Mutating a helical minibinder against a DUF4440 protein

The site on this target, a DUF4440 domain-containing protein from an unclassified Microbacterium, posed a mixed chemical problem. Nonpolar side chains lay beside charged groups and exposed loop backbone, so a binder had to cover greasy surface while replacing the hydrogen bonds that nearby polar atoms would otherwise make to water.

Target sequence: MFSDLPAFRSELRDRLVAALPDEWEIVKDLMAANVSLVPAVYIEFNKFDTTFNGEALGHGQVSATADLVLADPRTADVVAEQAIEDEVVLLIRELDKSSDIGWSTATKFRLDSGPLAWRISTIALVTI

The starting binder had 63 residues and two helices: DEDESERNPEYAFLAWKLRRAFQRMKNTPPNSEEYEIYAKEIRRLLYRMFLVLLRRMRRRRRA

The two are predicted to dock like this:
Amino acid sequence: MFSDLPAFRSELRDRLVAALPDEWEIVKDLMAANVSLVPAVYIEFNKFDTTFNGEALGHGQVSATADLVLADPRTADVVAEQAIEDEVVLLIRELDKSSDIGWSTATKFRLDSGPLAWRISTIALVTI
Amino acid sequence: DEDESERNPEYAFLAWKLRRAFQRMKNTPPNSEEYEIYAKEIRRLLYRMFLVLLRRMRRRRRA
């Protein structure tokens, strides 16, 4: 269980750095990803829940869902599409090395701006 | 009073991760690098789950 949200975000950032090649840029949000000239990833907190898997959490505890969104600006290229898939697999394996982080889904989609992207939903227990 | 201390969200979280790790290992060839990755994860999860149970036993002994 993480001691706070910054601790969870910091662990996610460390896993991104460990899993992704150096050319990947960790950006602040979707707007930064949309204008990136290189492959980019951002962290988006999506949900806090007072339960996990049907179990109620204690006072000051939540299950937090954080989405990792990976996008490549070169997305019409078949080579770029395959490269994103490989990076998603590497990242999922890196996430599995943490006992404090789980992931539930990895979903392919297109950003409204057109590039191919993947969304990986991660879950952790966090004290707030 | 019901003993709500027997419910443990951390144990439930670890159990959820463990079920997923076993499923992935079953679909991986033995002696592969991938198999060993999952086996290491399973060992870490089992150890952490054991520590959770040990803490519960110590609390019950003092009650």

All structures and outcomes were computed, not measured. Each variant was made from and compared with the baseline, the best design up to that point. Target residues are labelled as such, and all others belong to the binder.

P9A+K17L changed helix 1, where P9 had rested on target L57 and K17 had hydrogen-bonded to the backbone of target S98 and I101. Applied to the starting design, the pair was predicted to favor binding and became the baseline. The binder shifted: A9 met target E55 and L57, L17 lay against target S99 and D100, and S5 and E6 formed hydrogen bonds to the target's E55–A56 loop. These gains may have outweighed the lost lysine bonds.

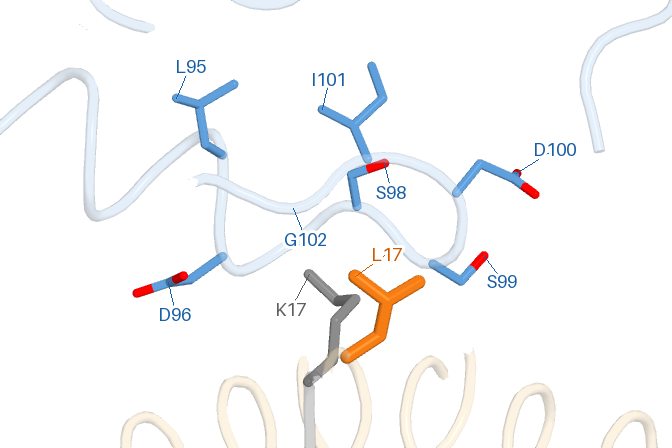
K17L, with the old side chain gray, the new one orange and target residues, including S98, S99, D100 and I101, blue. Here and below, any dashes link polar atoms that lie close in one sampled model; a bond that most other predictions lack is treated as absent in the text.

Next came N8K+A21R+E34T. N8 had packed against target E55, A21 had grazed target D96, and E34 had formed a salt bridge with target R93. The combination tended to worsen modelled binding and was dropped. R21 gained a salt bridge to target D96, but T34 could not keep the one to target R93, and the loop hydrogen bonds from S5 and E6 disappeared, apparently a poor trade.

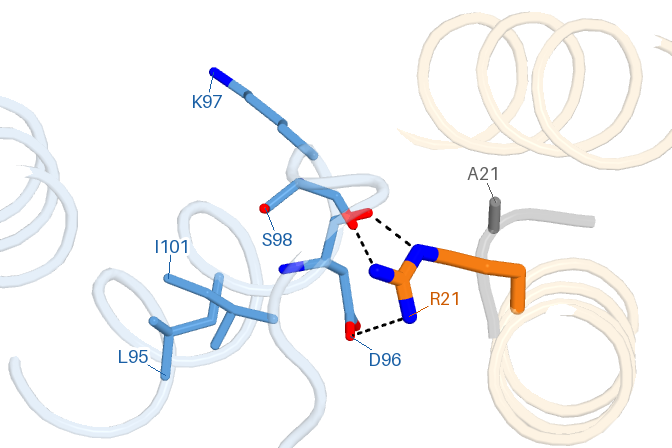
A21R beside target D96, K97 and S98.

A9E+F13I+L17F+E34D altered the contacts just described for A9, L17 and E34, along with F13, which had nestled against target F52, D100, I123, A124 and L125. Predicted engagement with the target faded sharply, and the baseline stood. No reliable complex emerged. Losing the aromatic ring was a plausible cause, though the mutations could not be separated.

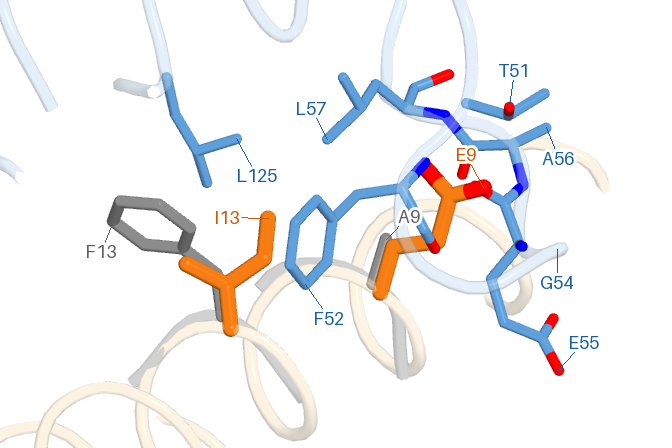
F13I and A9E laid onto the baseline pose, near target F52, E55, L57 and L125.

Before E6D+A12M+R20N+I37F, E6 had contacted target A56 to G58, A12 had touched target F52 and N53, R20 had bonded to the backbone of target W103, and I37 on helix 2 had met target K97. The set favored binding in the model and was carried forward. In a shifted pose, D6 hydrogen-bonded to target Q61, M12 lay on target E55, and F37 spread across target R93, D96 and K97. R24 took over the bond to target W103. Broader coverage of the target helix may have contributed.

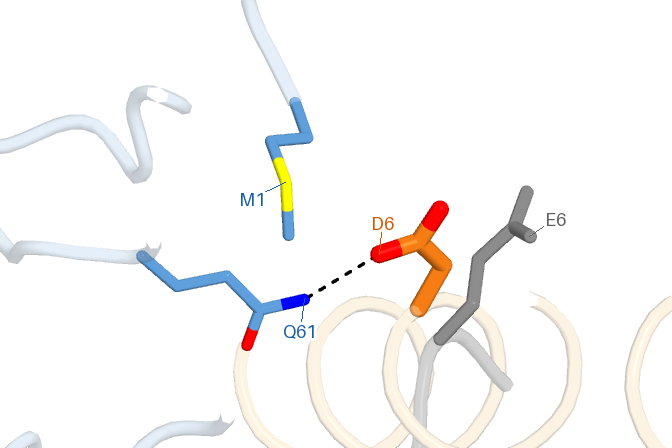
E6D near target M1 and Q61, with the old binder laid onto the new pose.

E33D+R59H involved helix 2 residues with no lasting target contact. It tended to leave computed binding alone and was not kept. Neither replacement engaged the target, which probably explained the indifference.

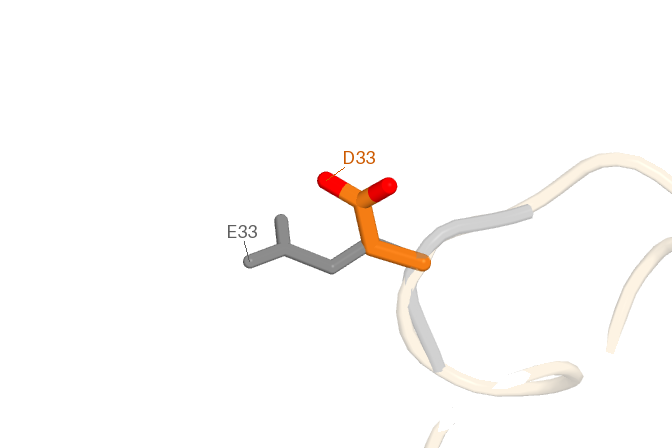
E33D, with no target residue close enough to draw.

D6S+F13W+Y38M+R44Q replaced the F13 ring and several hydrogen-bonding residues: D6 had reached target Q61, Y38 target D96, and R44 target D96, K97 and S99. Expected engagement fell steeply, and the variant was discarded. The binder could not be placed with confidence. Tryptophan may have been too bulky, but lost polar bonds could also have been responsible.

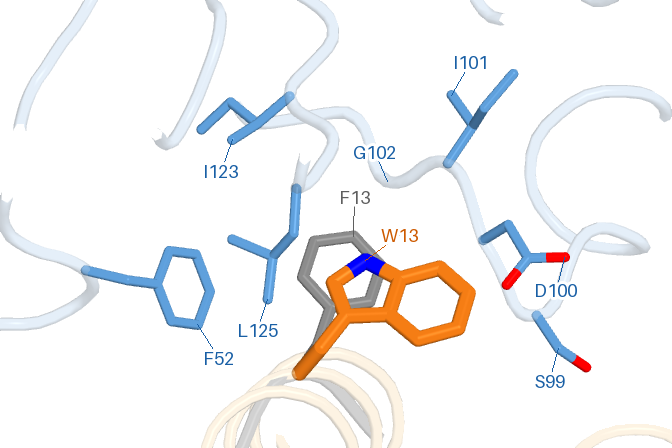
F13W laid onto the baseline pose, among target F52, I101, I123 and L125.

In M12N+L17Y+E41W+R48N, the outgoing M12 had touched target E55, L17 and R48 had contacted target S99, and E41 had brushed target D96 and K97. Applied to the baseline, these mutations strongly disfavored predicted binding and were set aside. With no dependable pose, contacts could not explain the result, although crowding by the new aromatic rings was conceivable.

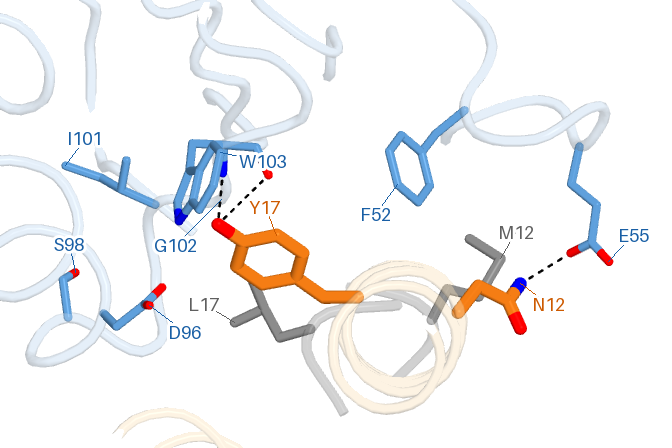
L17Y and M12N, with target residues including F52, E55, S98 and I101.

S5Q+L17K+E41I followed. S5 had skimmed target G58 and Q61, L17 had rested on target S99, and E41 had only grazed target D96 and K97. The set tended to improve modelled binding and became the baseline. The restored K17 hydrogen-bonded to the backbone of target L95, S98 and I101, Q5 packed against target G58, I41 covered target D96 and K97, and R48 gained a salt bridge to target D100. Lysine's amine suits exposed carbonyls, and isoleucine removed a negative charge near an aspartate, so either may have helped. The earlier K17L had perhaps been merely tolerated.

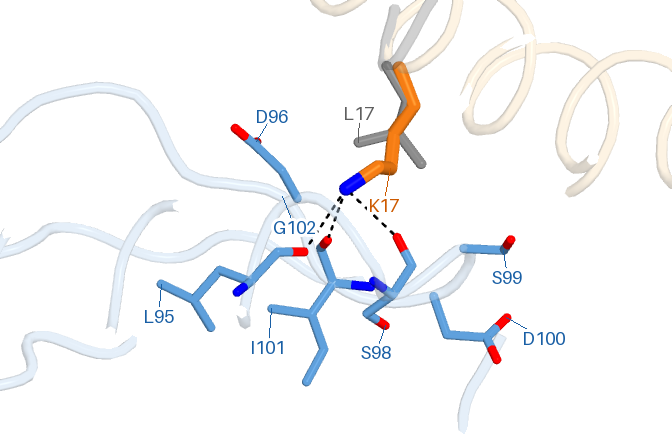
L17K beside target L95, S98, S99 and I101.

D6N+F13K+E33R+L45I changed F13 together with D6, bonded to target Q61, E33, by now salt-bridged to target R93, and L45, lying on target S99. Computed engagement weakened greatly, and the baseline was retained. No trustworthy pose was found. A charge in the largely nonpolar patch, or an arginine facing target R93, could each have been costly.

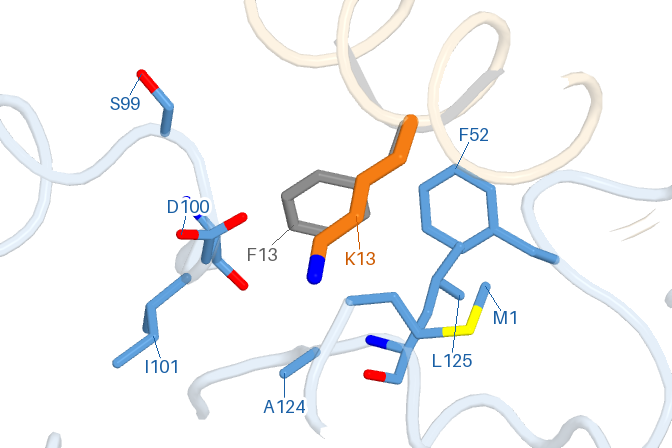
F13K laid onto the baseline pose, near target F52, D100, I101 and L125.

N8R replaced a helix 1 asparagine that no longer held any steady contact. On its own, it was predicted to favor binding and was adopted. R8 formed a salt bridge with target E55 and a hydrogen bond to the backbone of target A56, while D6 picked up target M1. Arginine's reach and hydrogen-bonding head probably suited this acidic loop. Lysine had scarcely reached target E55 earlier, but on another baseline and alongside other mutations.

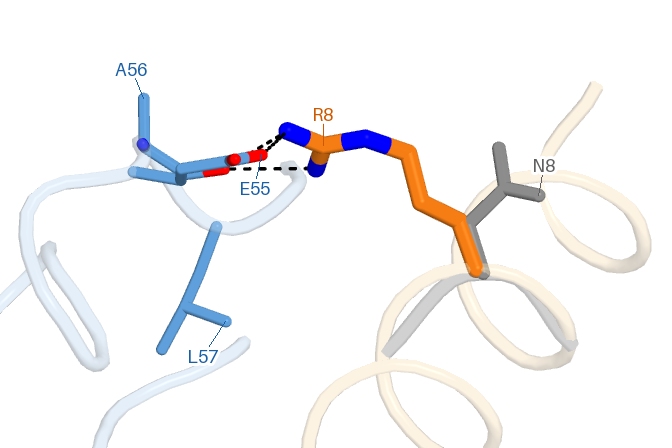
N8R beside target E55, A56 and L57.

R61L, in the binder's tail and without a stable target partner, tended to leave predicted binding unchanged and was not retained. The leucine found no partner either, suggesting that the position lay outside the interface.

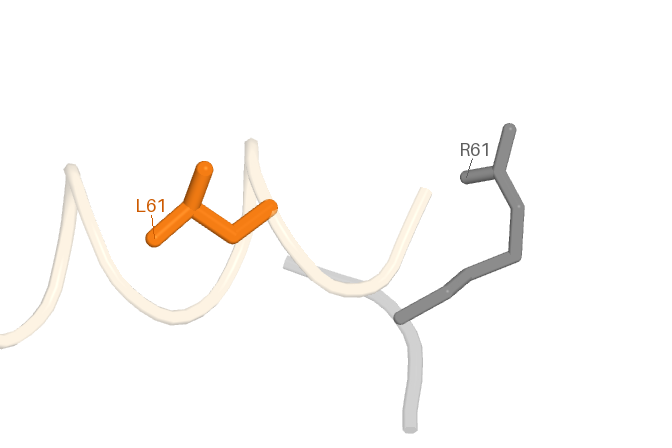
R61L, with the old binder laid onto the new pose and no target residue near enough to draw.

F37K removed the ring that had lain against target R93 and K97. Engagement likely faded, according to the model, so F37 stayed. K37 made no lasting contact, and a new salt bridge from E34 to target R93 did not compensate. A ring can pack along the hydrocarbon stems of basic residues, whereas lysine was probably repelled by their charges.

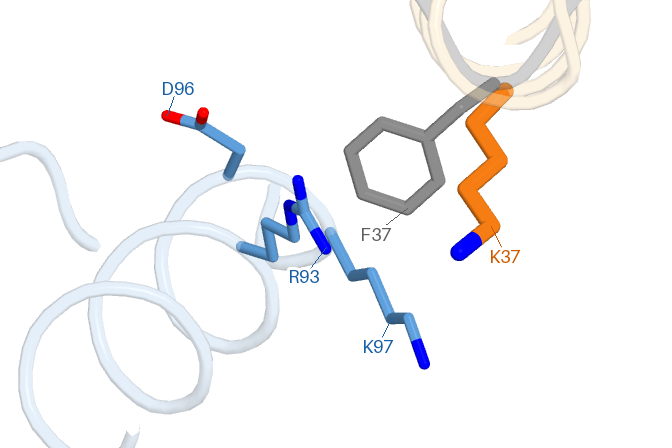
F37K near target R93, D96 and K97.

R44D reversed the charge of a residue that had hydrogen-bonded to the backbone of target K97. It was computed to be binding-neutral, and the baseline stood. D44 lost the contact, implying that this bond added little.

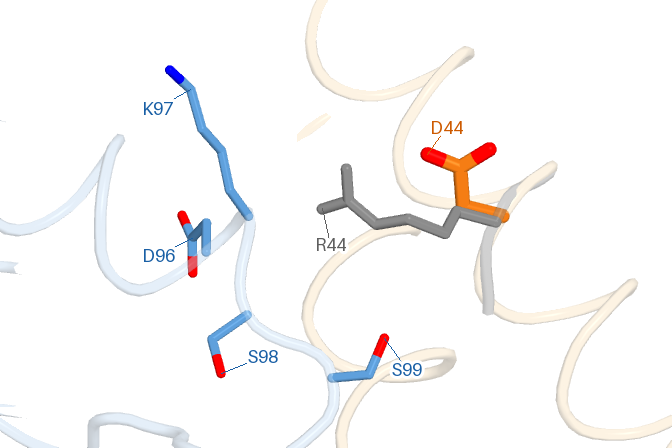
R44D near target D96, K97, S98 and S99.

In Q5D+R24A+F50G, Q5 had contacted target G58, H59 and Q61, R24 had paired with target D96 and leaned on target W103, and F50 had lacked a target partner. The set tended to leave modelled binding alone and was not kept. D5 preserved the packing on target G58 and the bond from its own backbone to target Q61, while A24 lost contact. The R24 salt bridge therefore seemed dispensable here.

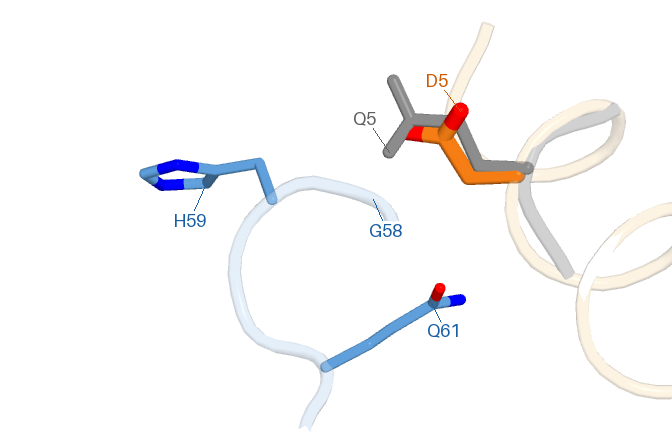
Q5D beside target G58, H59 and Q61.

K40E+L53A altered helix 2 residues that had no regular contact with the target. Predicted engagement remained steady, and the baseline was unchanged. Neither new residue made contact, and R44 lost its bond to target K97, again at little apparent cost.

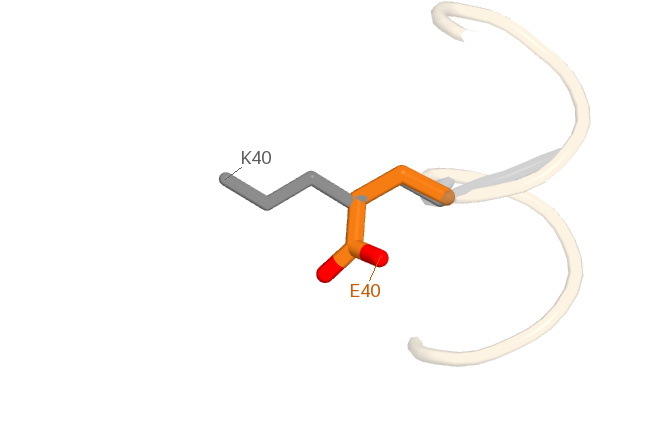
K40E, with no target residue within drawing distance.

F13Y+L45S added a hydroxyl to the ring seated among target F52, D100, I101 and I123 to L125, and shortened the leucine on target S99. The pair strongly disfavored computed binding and was dropped. Y13 kept the ring contacts and added hydrogen bonds to the backbone of target D100, G102 and I123. However, S45 lost contact, and K17 lost its bond to target L95 and its packing on target I101. Burying the hydroxyl may have cost more than its bonds repaid, although L45S could also have been responsible.

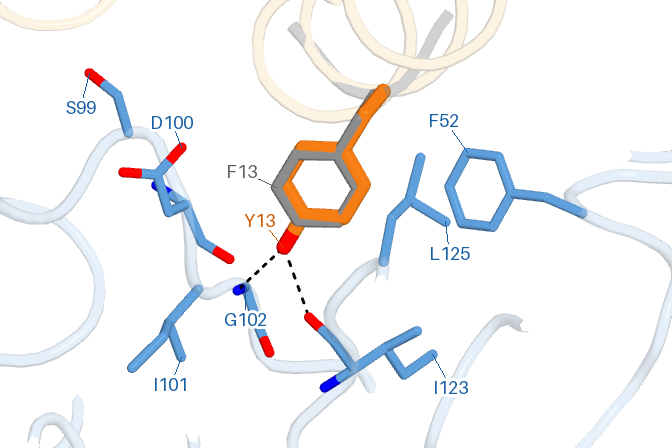
F13Y among target F52, D100, G102, I123 and L125.

The best design was thus the baseline established by N8R, carrying S5Q+E6D+N8R+P9A+A12M+R20N+I37F+E41I relative to the start. It was predicted to bind far better than the starting design, with a confidently modelled interface.

Final sequence: DEDEQDRRAEYMFLAWKLRNAFQRMKNTPPNSEEYEFYAKIIRRLLYRMFLVLLRRMRRRRRA

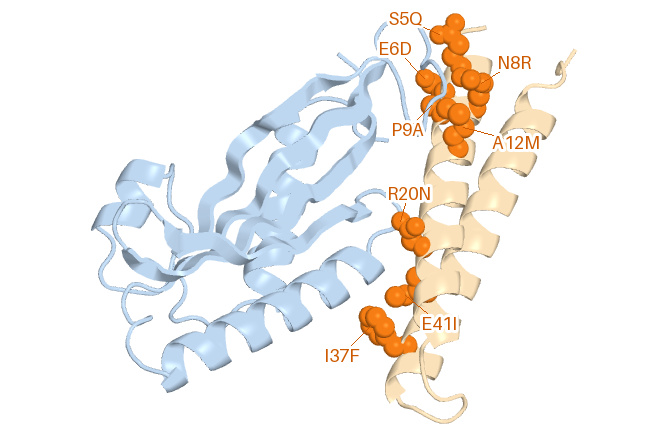
The final complex, with the target pale blue, the binder pale orange and side chains that differ from the start as orange spheres.

Overall, the predictions favored an aromatic center on helix 1, with F13 and the unmutated W16 against target F52 and I123. Around it they favored polar partners for the target's loops: arginine at position 8 for target E55, and lysine at 17 for the backbone around target S98. On helix 2 they favored nonpolar packing by F37 and I41 over target R93, D96 and K97, accompanied by Y38, L45 and R48 along target D96 to D100. Of these preferences, only R8 and F37 were isolated by single mutations.

Positions 5, 24 and 44 appeared tolerant, as did those away from the interface. The predictions argued against lysine at 37 and, most consistently, against replacing F13: every variant that did so fared far worse, though always with other mutations present, and even when it gained hydrogen bonds.